Researcher: The target is an LppA-like lipoprotein, or possibly one domain of it: MSTPGPNDPLPVKARQDAQDWAQHMTEYMAQTAGVTLDPGSVEPFFSDCVGKHDEVREDGRYKLSYAVYSSAAREQHPEAVRKIRTMLEQQGFKIDGYREDIDGKVDTILDASQASSRYLVTVETTKGGLLAFSVRTPCLMPPTPTGAPH

The starting binder is a nanobody: QVQLVESGGGLVQAGGSLRLSCAASGRTSSLYNMGWFRQAQGKEREFVATIILVFGSTYYTNSVKGRFTISRDDATNTVYLQMNSLKPEDTAIYYCAAASKPGLYTPSEESLYAYWGQGTQVTVSS

Backbone model:
């Protein structure tokens, strides 16, 4: 299985579908970890796709960065992230980075990627002691609208 | 808010194959799992198979493992159940169902599934 080249068509996904996917992914991770997400902390951010020469296309292509937080106690973070790592490995994700807190001296962090979609997930302890759940998409194209607008 | 429409049922001889389809419409991005349950005459409805939409991972009841394959087409919001090596005990009404809440470790739990199709009959003769 080969990685898409720079000239391959971008994966097609409506912006709302990408956001729903990210929400569901973070909810599955939180369920696995036994922690509660704060729905008021949800931060979706859509941005332009920047090419390797800083070019930007105006055809609607986008990236999504999605974040949501849990106020689970810091002491729970290493076990929560360990459970999430095991689940993501079972689901075929590649673990790209992993550190867990030892005696309160380092922040716990997990980075993983899904090869088929190229989505990236991160779970980490923040400076404020929250557990952050993040999803980042590759560059995506919205679908062609049905019922041409003009 | 979500409608599910099954197709592909019918009569088939033991050892044969059928492919069921379930097309979802409406607010389909809100769905967590899509899967199949079945109900034989005089029995309780039972779990057959499901796919976890964000992961693509699949789960099967033991009696169909190795014979049935669930798959999906994201472009058309359609889920398929390929049924091979059919046995008379597979005779049932097959229902497509879609989960409205996450259930990774209990994907067979009927209470996760808020949306149901009308059912399609599969009859396997000797």

With each chain numbered sequentially, where do they meet?

Modeller: Every structure and binding effect here is inferred by computation, not observed. The site is mostly helical. In the binder's CDR1, S29 sits against target D17 and D20, while Y32 lies on H24 and Y28 and hydrogen-bonds to E27. In CDR2, V54 and F55 cover a largely hydrophobic patch that includes target W21, M25, Y28, M87 and F93. CDR3 reaches target Y28, Q31, T32 and M87.

Researcher: Take that design as the template, the best so far. Does the mutation L104->K in CDR3 tend to improve or spoil binding?

Modeller: It is predicted to spoil it badly. Binder L104 rests on target Y28 and M87, and its backbone hydrogen-bonds to Q31. With lysine, no reliable bound arrangement emerges. A charge is probably unwelcome against those aromatic and sulfur-containing side chains.

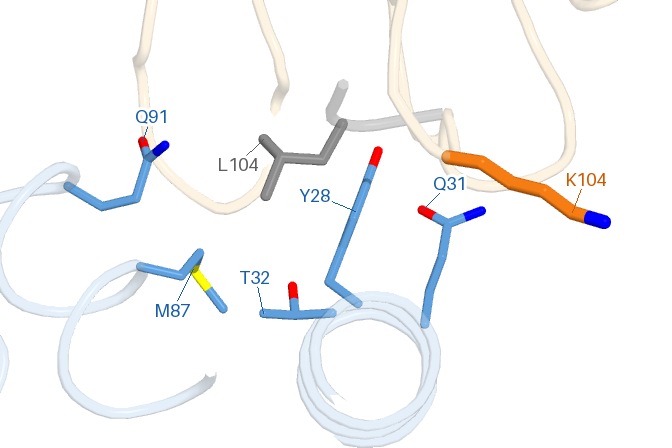
L104->K overlaid on the template's pose near target Y28, Q31 and M87, with the old side chain gray, the new one orange and target residues blue. Dashes in these pictures mark polar contacts in a single prediction; only those that persist from model to model count as bonds in the text.

Researcher: Would L31->F in CDR1, together with L104->D, make the nanobody bind any differently?

Modeller: Yes, more weakly, by prediction. Binder L31 only grazes target H24, whereas F31 makes a backbone hydrogen bond to it. D104 touches and hydrogen-bonds to target Q31 but leaves Y28 and M87, and binder P102 loses its backbone bond to Q31. Lost hydrophobic contact is a plausible cause, though the two mutations aren't separated.

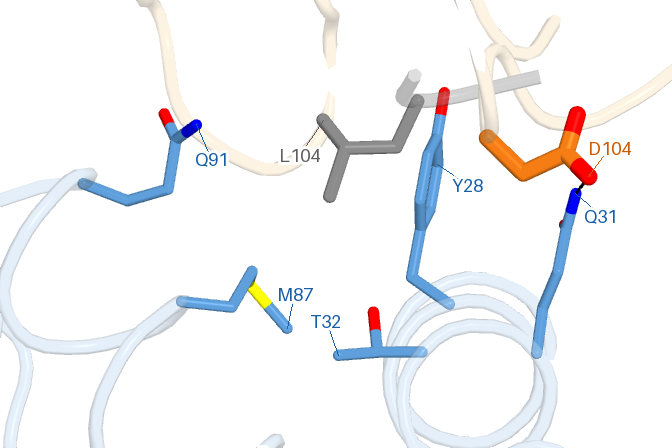
L104->D beside target Y28, Q31, T32 and M87.

Researcher: S29->P in CDR1 would impair recognition of the target. True?

Modeller: True, predicted recognition falls sharply. Binder S29 nestles against target D17 and D20, hydrogen-bonding to D20, and the proline variant finds no convincing placement. Proline has neither a hydroxyl nor a backbone NH to offer a carboxylate, and it may also distort the loop.

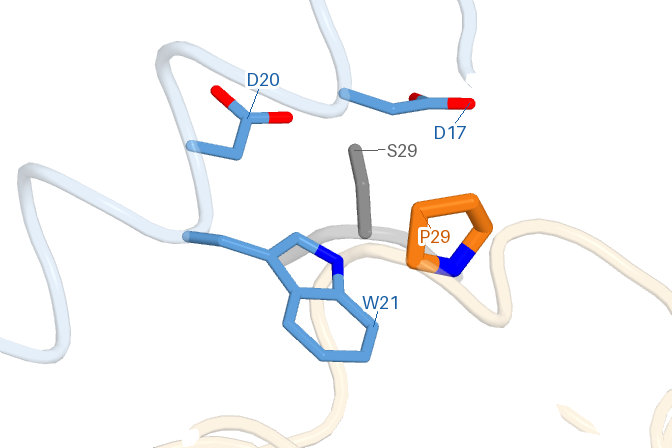
S29->P beside target D17, D20 and W21.

Researcher: Does Y32->L, in the same loop, help or hurt?

Modeller: It is expected to hurt a great deal. The tyrosine's contacts with target H24 and Y28 and its hydrogen bond to E27 give way to an uncertain binding mode. Leucine can't make that side-chain bond, but this alone doesn't establish the cause.

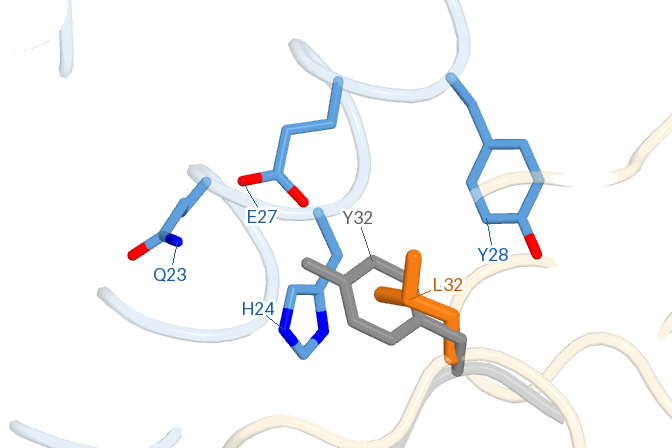
Y32->L beside target H24, E27 and Y28.

Researcher: Would V54->L in CDR2 change binding?

Modeller: Yes, modelled binding is much weaker. Binder V54 lies against target W21, M25 and Y28. Leucine keeps them all and adds H24, so the contacts don't explain the drop. Its shape may suit the spot less well than valine's, which branches next to the backbone.

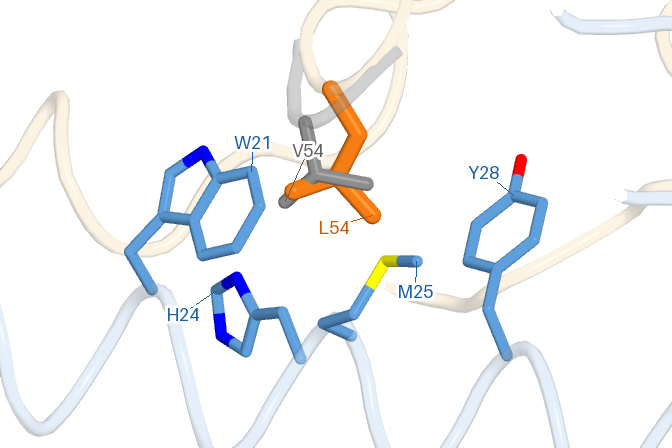
V54->L among target W21, H24, M25 and Y28.

Researcher: S57->H, also in CDR2, would impair recognition. True?

Modeller: True, and the predicted loss is large. Binder S57 hydrogen-bonds to target Q91, while the histidine variant has no dependable docked position. Histidine can form hydrogen bonds too, so its bulk may be the trouble.

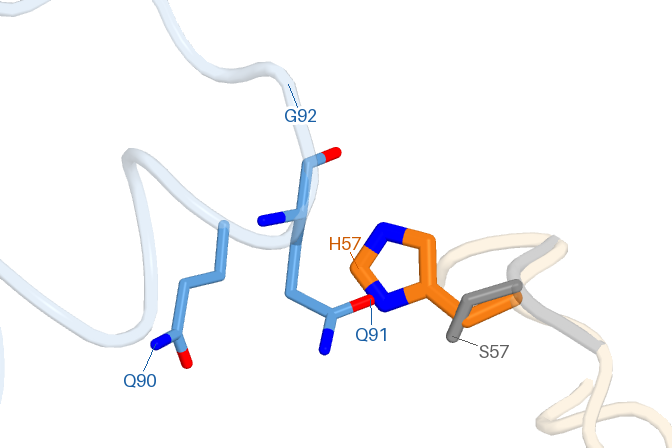
S57->H overlaid on the template's pose near target Q90, Q91 and G92.

Researcher: Does Y32->S tend to improve or spoil binding?

Modeller: Neither, in the predictions, so the template stays. Serine keeps contact with target Y28 but gives up H24 and E27. New backbone hydrogen bonds, from binder S30 to target H24 and binder G103 to target Y28, may compensate. The tyrosine is therefore replaceable, and leucine's poor showing probably reflects its own shape or hydrophobicity.

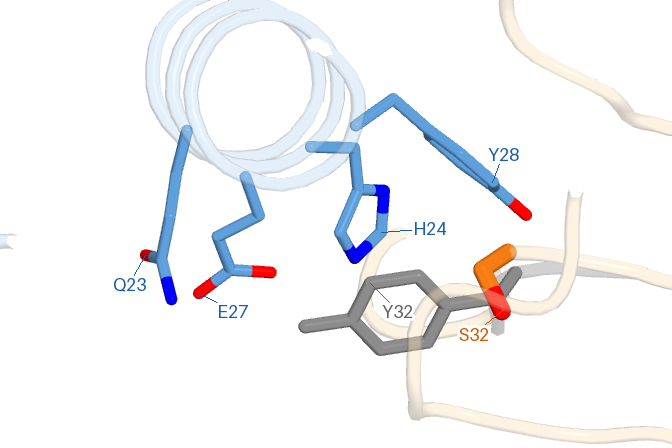
Y32->S beside target H24, E27 and Y28.

Researcher: Would L31->S bind any differently from the template?

Modeller: Yes, it is predicted to bind more strongly, and it becomes the template. Like leucine, serine only brushes target H24, but neighbouring binder Y32 now rests against E27 as well. The benefit seems indirect: a small polar residue may let CDR1 settle better.

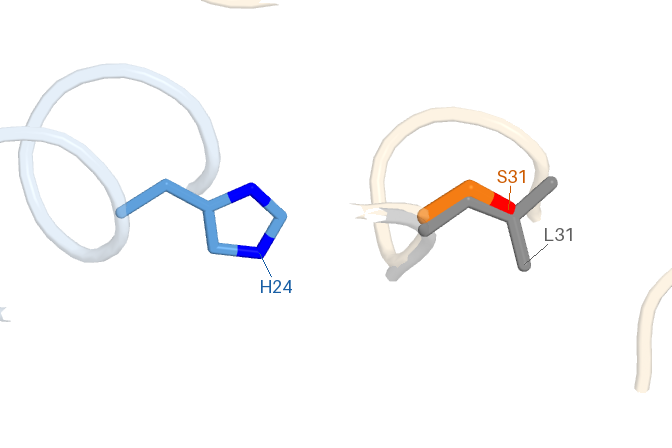
L31->S near target H24.

Researcher: Reverting with S31->L while adding Y105->F in CDR3 would impair recognition. True?

Modeller: True, computed recognition is much poorer. Position 31 still skims target H24. Binder Y105, which hardly reaches T32 and M87 in this template, becomes a phenylalanine lying on T32, while binder V54 loses a backbone hydrogen bond the template makes to target Q114. Undoing the serine probably costs something, and the missing tyrosine hydroxyl may too.

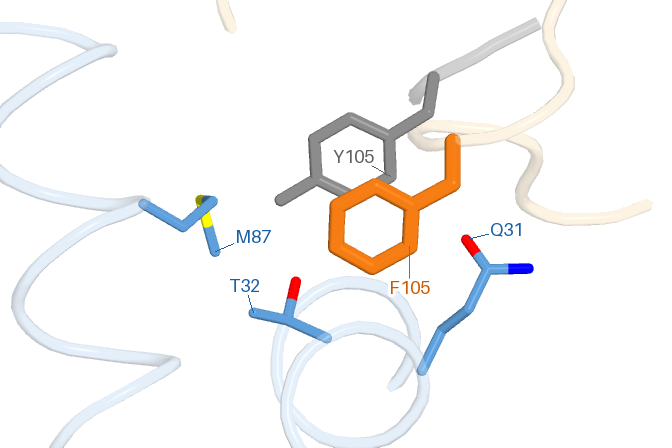
Y105->F beside target Q31, T32 and M87.

Researcher: Do F55->P in CDR2 and P102->E in CDR3 help or hurt?

Modeller: Together they are predicted to hurt severely. Binder F55 spans target M25, Y28, M87, Q91 and F93, while P102 sits on Y28 with a backbone bond to Q31. The variant yields no trustworthy complex. Removing a broad aromatic ring or putting a charge beside Y28 could each be responsible.

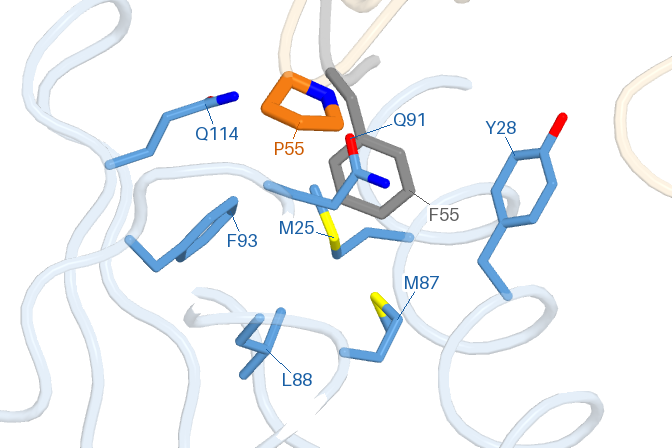
F55->P overlaid on the template's pose near target M25, Y28, M87, Q91 and F93.

Researcher: Would F55->V with G103->S in CDR3 bind differently?

Modeller: Yes, far more weakly in the model, with no well-defined placement. Valine is hydrophobic but probably too short to cover phenylalanine's patch. Binder G103 scarcely meets target Y28 and Q31, yet glycine may allow a backbone turn that serine resists. This step can't tell those causes apart.

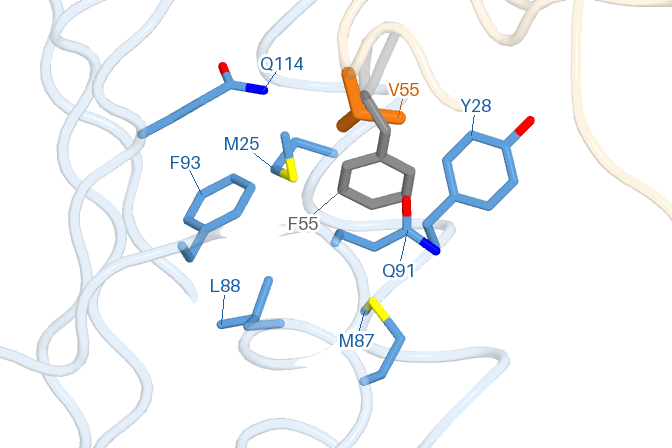
F55->V overlaid on the template's pose near target M25, Y28, M87, Q91 and F93.

Researcher: S29->N would impair recognition. True?

Modeller: True, the expected impairment is severe. In this template, binder S29 hydrogen-bonds to both target D17 and D20, and with asparagine the docking becomes uncertain. Taken with proline, this suggests that the aspartates need a donor of serine's size and geometry.

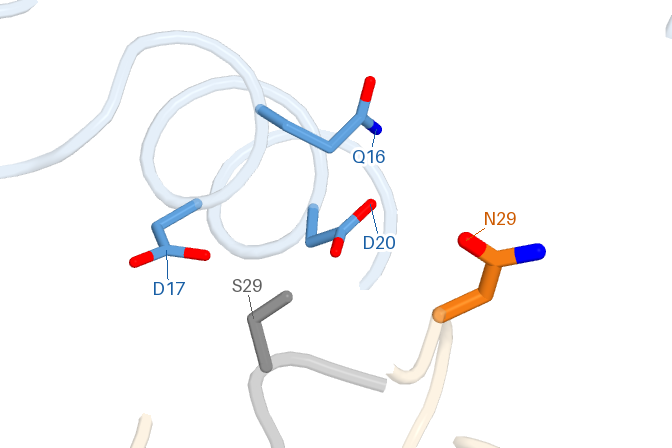
S29->N overlaid on the template's pose near target Q16, D17 and D20.

Researcher: Do G103->A and L104->Q tend to improve or spoil binding?

Modeller: They are predicted to spoil it. A103, like glycine, makes only glancing contact with target Y28 and Q31. Q104 keeps leucine's contacts with Y28 and M87 and adds a hydrogen bond to T32. That bond may not repay burying a polar amide, or alanine may strain the loop.

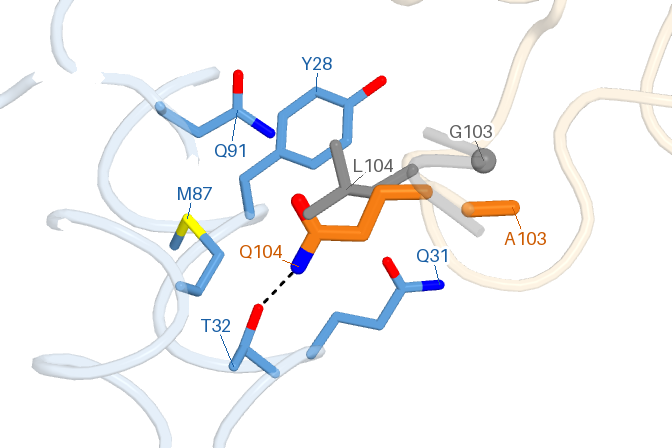
L104->Q and G103->A beside target Y28, Q31, T32 and M87.

Researcher: Would F55->M with Y105->R make a difference?

Modeller: Yes, predicted binding is weaker. M55 retains target M25, Y28, M87 and Q91 but misses F93, and binder V54 loses contact with M25. R105 trades tyrosine's faint contacts for no lasting ones. Flexible methionine may fill the patch less fully than a ring, although arginine could share the blame.

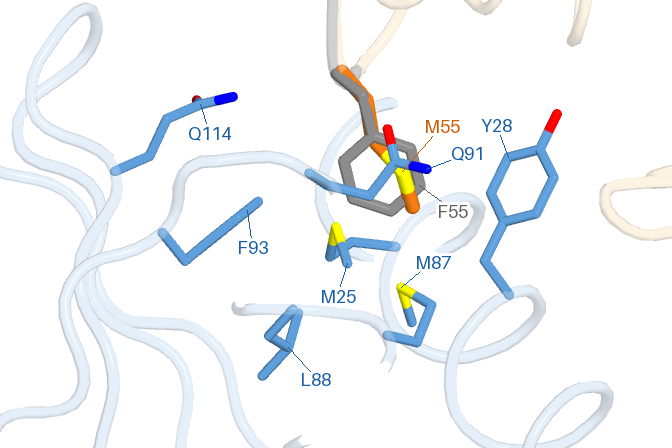
F55->M among target M25, Y28, M87, Q91 and F93.

Researcher: V54->I with P107->Y in CDR3 would impair recognition. True?

Modeller: Not true; predicted recognition improves, and both mutations enter the template. I54 keeps target W21, M25, Y28 and the backbone bond to Q114, and adds H24. Binder Y59 gains a hydrogen bond to target Q91. Leucine also reached H24, so isoleucine's valine-like branching may be what matters. Position 107 has no persistent target contact before or after, but an indirect effect is possible, so neither mutation gets sole credit.

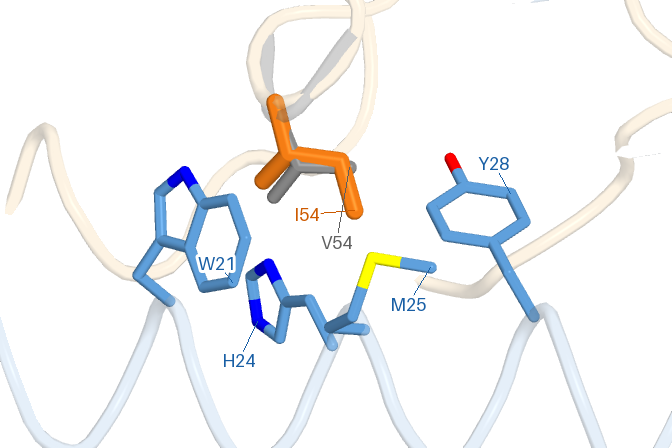
V54->I among target W21, H24, M25 and Y28.

Researcher: Which design is best overall?

Modeller: The one carrying L31->S, V54->I and P107->Y. It is predicted to bind far better than the start, with a confidently modelled interface: QVQLVESGGGLVQAGGSLRLSCAASGRTSSSYNMGWFRQAQGKEREFVATIILIFGSTYYTNSVKGRFTISRDDATNTVYLQMNSLKPEDTAIYYCAAASKPGLYTYSEESLYAYWGQGTQVTVSS

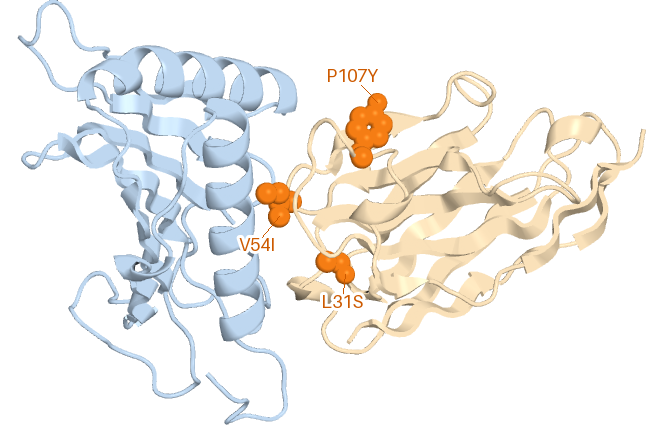
The whole final complex, with the target pale blue, the binder pale orange and side chains that differ from the start as orange spheres.

Researcher: What does this target want from a binder?

Modeller: The predictions favor hydrophobic cover around target Y28 and its neighbours, from binder I52, a beta-branched residue at 54, phenylalanine at 55, P102 and leucine at 104. Around that core they favor well-placed hydrogen bonds: binder S29 to target D17 and D20, N33 to Y28, S57 and Y59 to Q91, and backbone bonds to Q31 and Q114. Binder position 31 does better as serine than leucine, while 32 accepts tyrosine or serine.

They argue against leucine at 32 or 54, proline or asparagine at 29, histidine at 57 and lysine at 104. From paired mutations, and so less certainly, they also discourage other polar residues at 104 and replacing F55, G103 or Y105. An added contact alone is no guarantee of stronger predicted binding.